# A minibinder for a SigE family sigma factor

The target was a SigE family RNA polymerase sigma factor from *Parenemella sanctibonifatiensis*.

Target sequence: MARDEEAYLAFVDTSASRLRRMAYLMCGDWQIAEDHTQEALIRMFVKWNRVEESGRLAYARRVLTRIIIDESRKARHKRERTGDLEDRPANREAVAAVADNVDLQRALASLPARQRACVVLRFVDDLSVADTASAMNTSQGTVKSQTAKALEHLRSVLSPSLLPAVGASA

Starting binder: MKKFSEIIKEIFESNDDYENVYLQLKLLRFQAKLKGNEELVKIVDKIIEKLDENYKKGGSPEEVYEKFKSFL

Modelled complex:
């Protein structure tokens, strides 16, 4: 019991900032990202003995991603009562970002929540398509299509100077 | 338009927190991927690997940058 608590605190020490940064990029609000990260870590603590050490970060990431997507869905349901069907990014300024990353952060915030989750997991956390699908509880096909839509959107919003012509992908 | 070496310098100079440096490097890596610049992706990955090593030693992010700036 005390050893479990020590191991859990060590996990939090090594993982919380990463999870919090991930949550921030997904939800666009630092305070909300902190709250969601704390909830995910609490759920990790509850499941501590059911998840092998090597899978604990993946589990916490999955929980956190599901919390963020579920909260986006709830906010969308509220907007449906007012006739607004699109997920809107949090209207907040980037926090502690260098100048060249500010435009990228704003572009990420303009994505629908599920597309934003896909690209954050795929390209910031560097997860495979399969691991991303697992984290989002969806199919690999959905991850691939949402990622492609997100990348197309990012290219259309970012200036050409941020996306130089390199290879066929341009 | 800034060179990537100048952007990396700014990341380390603007952030003394490992997790902020990690985040900014991951975003820079994402930009490099969008631009199709696999060489810069590899450079950023090497920096991240050294940050992981240095974090375990209790060193500062600046120590990693000092070792890398001659190669940038």
């Amino acid at each position: 019991m005390a050893r479990d608590e020590e191991a859990y605190l060590a996990f939090v020490d090594t993982s919380a900032s990463r999870l919090r940064r991930m949550a921030y990029l997904m939800c666009g609000d630092w305070q909300i990202a902190e709250d969601h990260t704390q909830e995910a870590l609490i759920r990790m603590f509850v499941k501590w003995n059911r998840v092998e050490e090597s899978g604990r970060l993946a589990y916490a990431r999955r929980v956190l991603t599901r919390i963020i997507i579920d909260e986006s869905r709830k906010a969308r349901h509220k907007r449906e009562r007012t006739g607004d069907l699109e997920d809107r990014p949090a209207n907040r300024e980037a926090v502690a970002a260098v100048a060249d990353n500010v435009d990228l952060q704003r572009a990420l915030a303009s994505l629908p929540a599920r597309q934003r989750a896909c690209v954050v997991l795929r390209f910031v956390d560097d997860l495979s398509v399969a691991d991303t699908a697992s984290a989002m509880n969806t199919s690999q096909g959905t991850v691939k299509s949402q990622t492609a839509k997100a990348l197309e959107h990012l290219r259309s919003v970012l200036s050409p100077s941020l996306l130089p012509a390199v290879g066929a992908s341009a | 338009m800034k060179k990537f070496s100048e952007i990396i310098k700014e990341i380390f100079e603007s952030n003394d927190d490992y997790e902020n440096v990690y985040l900014q490097l991951k975003l820079l890596r994402f930009q490099a991927k969008l631009k199709g610049n696999e060489e810069l992706v590899k450079i950023v990955d090497k920096i991240i690997e050294k940050l992981d090593e240095n974090y375990k030693k209790g060193g500062s992010p600046e120590e990693v940058y000092e070792k890398f700036k001659s190669f940038l």

All structures and effects on binding described here were computed, not measured.

## The second helix and its neighbours

The first variant combined the binder mutations Gln24→Phe and Lys35→Glu, and ranked far below the starting design, which remained the reference. On the binder's second helix, Gln24 had hydrogen-bonded to target Asn101, and Lys35 had rested against target Leu163. Phenylalanine's side chain cannot form that hydrogen bond, and glutamate reversed a charge, but no reliable complex emerged to show which mattered.

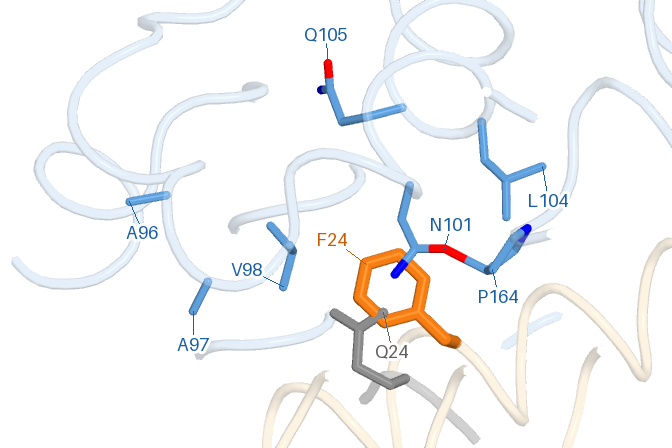
Gln24→Phe near target Ala97, Val98 and Asn101, with the old side chain gray, the new one orange and target residues blue. In every panel, a dashed line is a polar contact in that particular model; a bond that most other predictions lack is treated as absent in the text.

Asp17→Tyr with Arg29→His left computed binding about level, and neither was kept. Asp17, in the loop before the binder's second helix, had formed a salt bridge with target Arg21, as had Arg29, within that helix, with target Asp126. Neither replacement found a lasting partner, suggesting that these bridges contributed little.

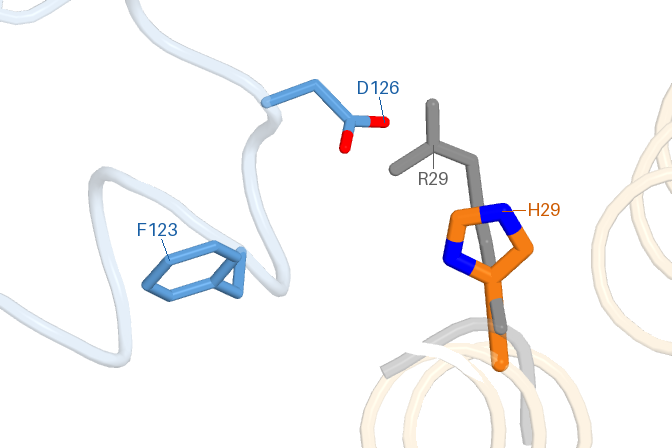
Arg29→His beside target Phe123 and Asp126.

Leu27→Asn alone made a far poorer predicted binder. From the middle of the second helix, leucine had nestled among target Leu25, Asn101, Leu104 and Gln105. The variant could not be placed with confidence, plausibly because burying a polar amide there cost hydration without restoring the hydrophobic fit.

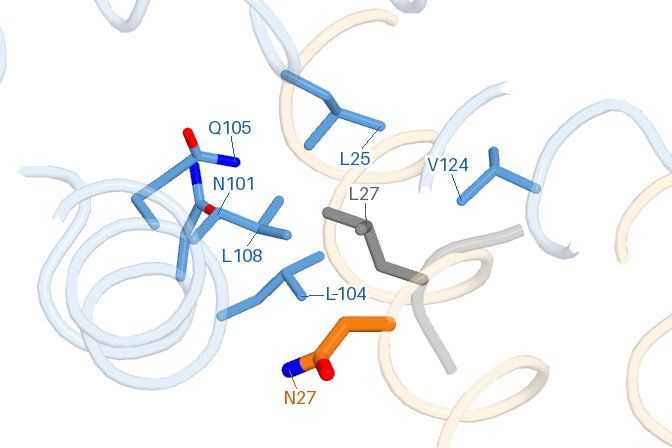
Leu27→Asn among target Leu25, Asn101, Leu104 and Gln105.

## Around target Val98 to Leu104

With Ile11→Tyr, the ranking hardly moved, and the reference stood. Tyrosine preserved this first-helix position's contact with target Val98 and added a hydrogen bond to target Asn101. Losses elsewhere, including binder Gln31's hydrogen bond to the backbone of target Asp100, may have offset the addition.

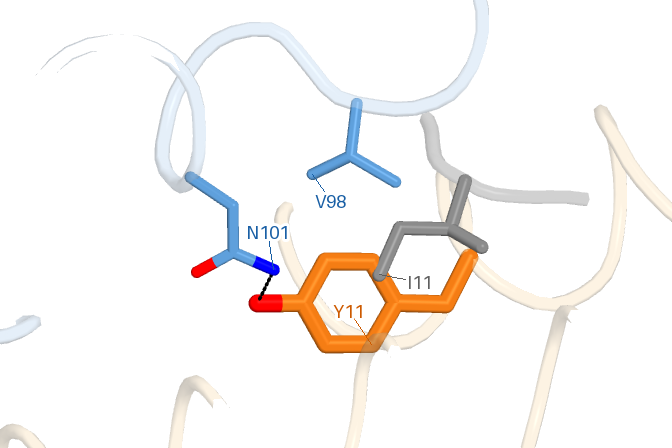
Ile11→Tyr beside target Val98 and Asn101.

Ile11→Ala with Leu27→Tyr underperformed severely in silico. No dependable binding mode was found. Alanine offered less surface to target Val98, while tyrosine may have been too bulky for the space by target Leu25 and Leu104; their effects could not be separated.

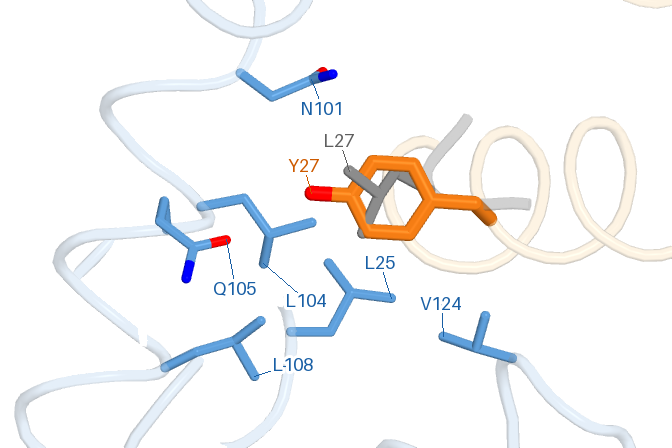
Leu27→Tyr among target Leu25, Asn101, Leu104 and Gln105.

Gln31→Lys ranked higher and became the reference. This second-helix glutamine had hydrogen-bonded to target Asn101 and the Asp100 backbone while touching target Leu104. Lysine gave up only the Asn101 bond and added salt bridges to target Asp100 and Asp103. Its hydrocarbon stem and charged tip apparently suited a hydrophobic spot edged by acids.

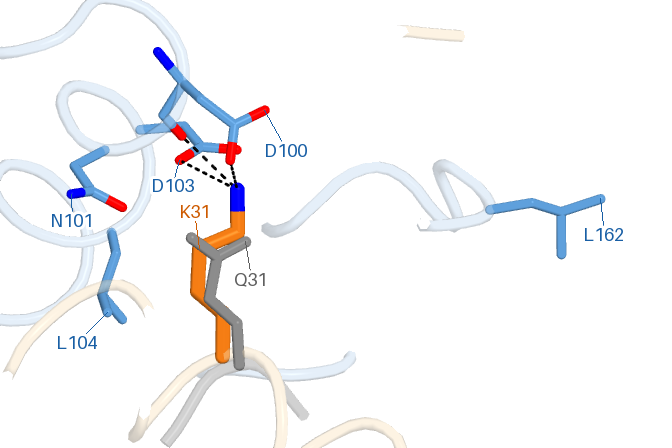
Gln31→Lys near target Asp100, Asn101, Asp103 and Leu104.

## From target Phe123 back to Asn101

Computed binding rose again with Lys2→Arg and Lys33→Tyr, and both were carried forward. Near the binder's amino terminus, Lys2 had lacked a regular partner, whereas arginine formed a salt bridge with target Asp100. On the second helix, position 33 traded a salt bridge with target Asp126 for packing against target Phe123 and Leu151, natural partners for an aromatic ring. Either mutation could have supplied the gain.

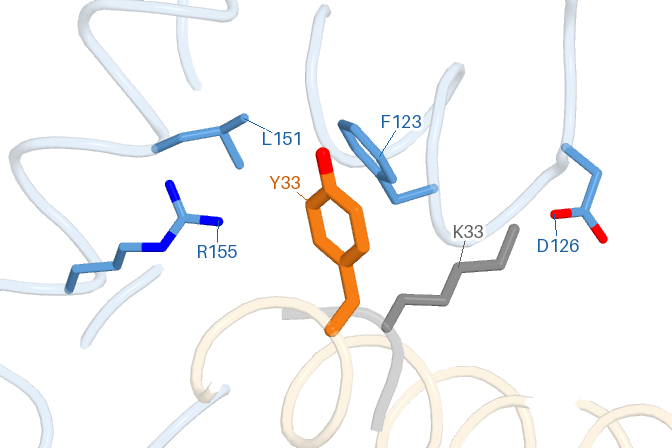
Lys33→Tyr near target Phe123, Asp126 and Leu151.

The variant carrying Asp17→Phe and Leu27→Gln was less likely to bind than the new reference, by the model. Phenylalanine forfeited the salt bridge to target Arg21. Glutamine retained most of leucine's neighbours and hydrogen-bonded to target Gln105. Since losing binder Asp17 had been tolerated earlier, polarity at position 27 was the likelier cause.

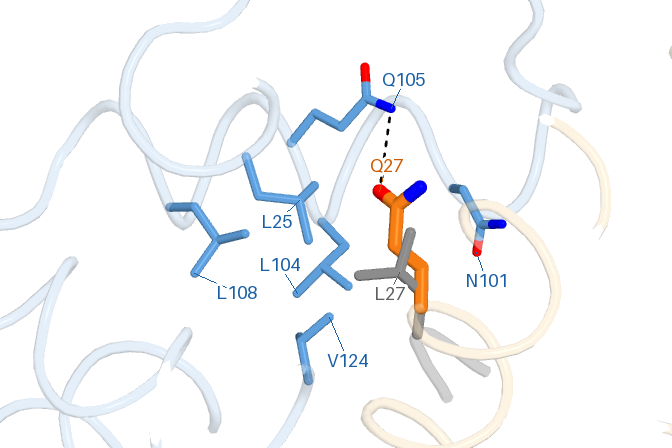
Leu27→Gln among target Leu25, Asn101, Leu104 and Gln105.

Gln24→Met with Glu39→Ala ranked alongside the reference and was set aside. Methionine lost the hydrogen bonds to target Asn101 but lay against target Ala97 and Val98, perhaps compensating through nonpolar contact. Position 39, on the binder's third helix, had no persistent target partner in either form.

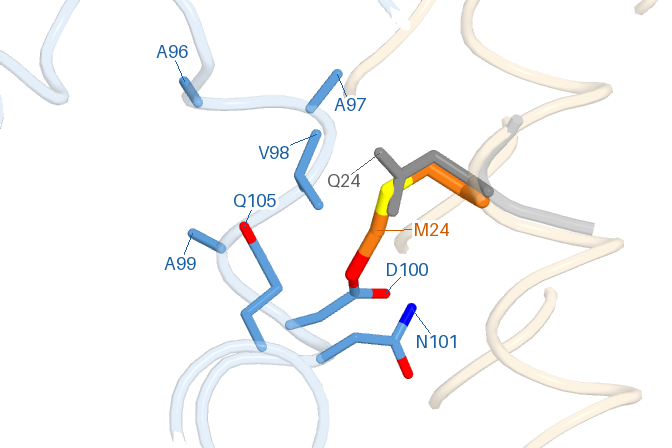
Gln24→Met near target Ala97, Val98 and Asn101.

## The target's carboxy-terminal tail

Glu39→Asp and Phe71→Tyr together made no real difference in silico and were dropped. Binder position 39 stayed disengaged, and on the fourth helix tyrosine lost only phenylalanine's glancing contact with target Ala170.

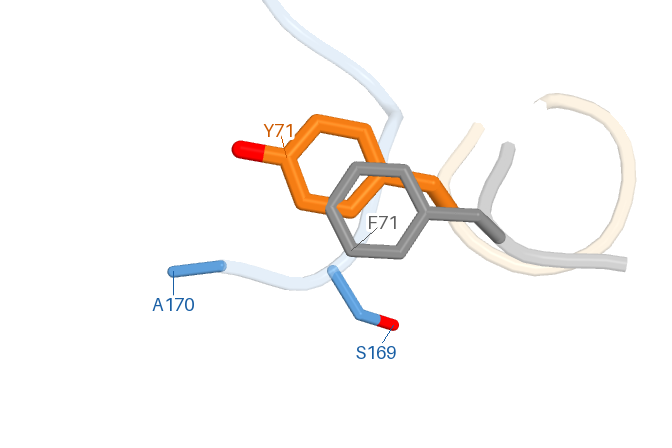
Phe71→Tyr near target Ser169 and Ala170.

Lys35→Leu with Phe71→Leu gave a comparable predicted binder, leaving the reference unchanged. Lysine had hydrogen-bonded to the backbone of target Ser159 and touched target Pro160. Its replacement spread across target Leu158, Ser159, Pro160 and Leu163, seemingly an even exchange of polar for nonpolar contact. Binder Leu71 made no sustained contact.

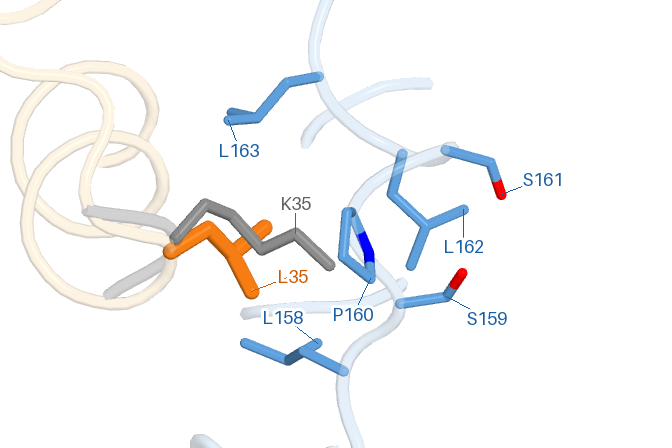
Lys35→Leu along target Leu158 to Leu163.

## The target's amino-terminal region and the Phe123 patch

Asn20→Leu alone neither raised nor lowered computed binding appreciably, and was not adopted. Early in the binder's second helix, asparagine had hydrogen-bonded to target Arg21. Leucine leaned instead on target Trp30 and Val95, so both polar and hydrophobic partners appeared to be within reach.

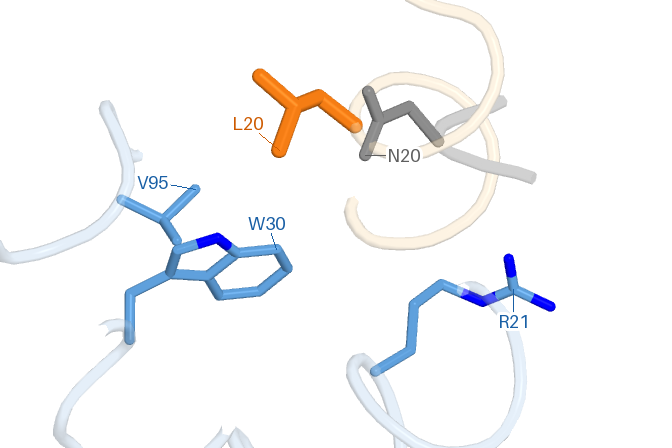
Asn20→Leu near target Arg21, Trp30 and Val95.

Ile11→Arg ranked lower than the reference. The binder shifted on the target: position 11 left target Val98 for Val12 and a salt bridge with Asp13, while binder Arg2 lost its bridge to target Asp100. The nonpolar Val98 site, which had accepted isoleucine and tyrosine, probably disfavored a charge.

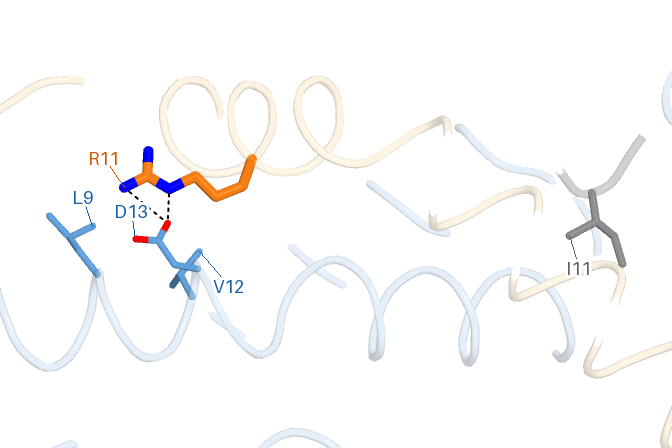
Ile11→Arg near target Leu9, Val12 and Asp13, with the old binder laid onto the new pose.

Pairing Phe4→Leu with Asn20→Leu roughly matched the reference in silico without displacing it. On the binder's first helix, Phe4 had only grazed target Pro164; leucine settled against it and made a main-chain hydrogen bond with target Ala165. Binder Leu20 again exchanged target Arg21 for Val95. The contacts did not explain why closer engagement of the tail brought no gain.

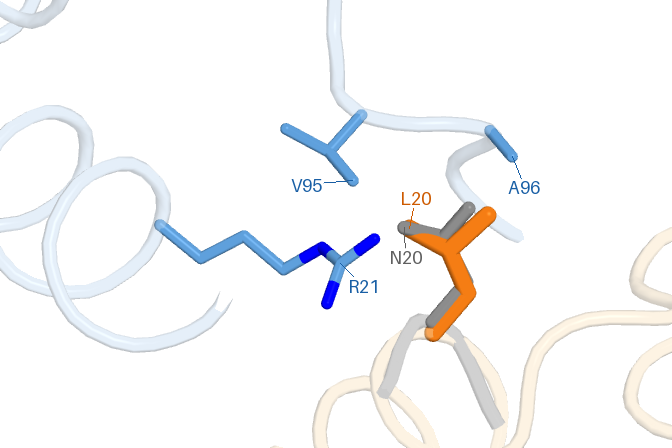
Asn20→Leu near target Arg21, Val95 and Ala96.

Asn20→Asp with Phe30→Leu produced a better predicted binder, and both mutations were kept. Aspartate turned the hydrogen bond with target Arg21 into a salt bridge and touched target Ala96. On the binder's second helix, Phe30 had contacted target Leu104, Val119, Phe123, Leu151 and Leu154; leucine retained only Leu104 and Phe123, and binder Tyr33 lost target Leu151. Charge pairing, relief of crowding or both may have outweighed the reduced packing.

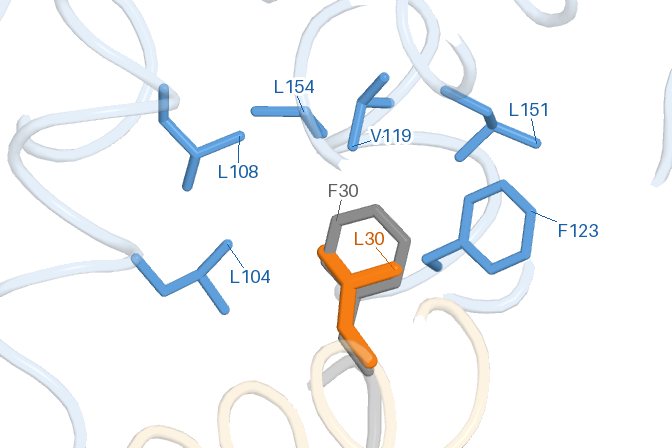
Phe30→Leu among target Leu104, Val119, Phe123, Leu151 and Leu154.

## The interface as a whole

The best design carried Lys2→Arg, Asn20→Asp, Phe30→Leu, Gln31→Lys and Lys33→Tyr. It ranked far above the start, with a confidently predicted interface.

Final binder: MRKFSEIIKEIFESNDDYEDVYLQLKLLRLKAYLKGNEELVKIVDKIIEKLDENYKKGGSPEEVYEKFKSFL

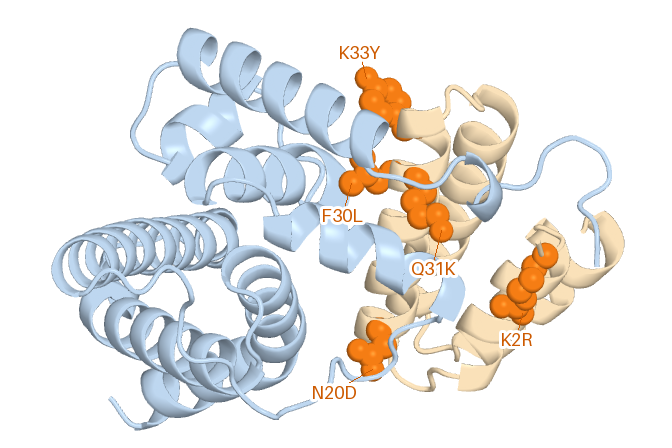
The final complex, with the target pale blue, the binder pale orange and side chains differing from the start as orange spheres.

The predictions favored a binder whose second helix laid a hydrophobic face across target Leu104 and Phe123. Leucine at binder position 27 was the clearest requirement, with leucine at 30 and tyrosine at 33 extending that face. Around it, they favored complementary charges: lysine at 31 and arginine at 2 toward target Asp100, and aspartate at 20 toward target Arg21. Of the retained mutations, only Gln31→Lys was tested alone, and in the final model that lysine kept its hydrogen bond to the target backbone but not its salt bridges.

Binder position 11 was best left large and uncharged against target Val98. Position 24 accommodated glutamine or methionine, and 35 lysine or leucine, while changes at 4, 39 and 71 showed little effect. By the model, the choices to avoid were a polar or bulky residue at 27, arginine at 11, and phenylalanine at 24 combined with glutamate at 35.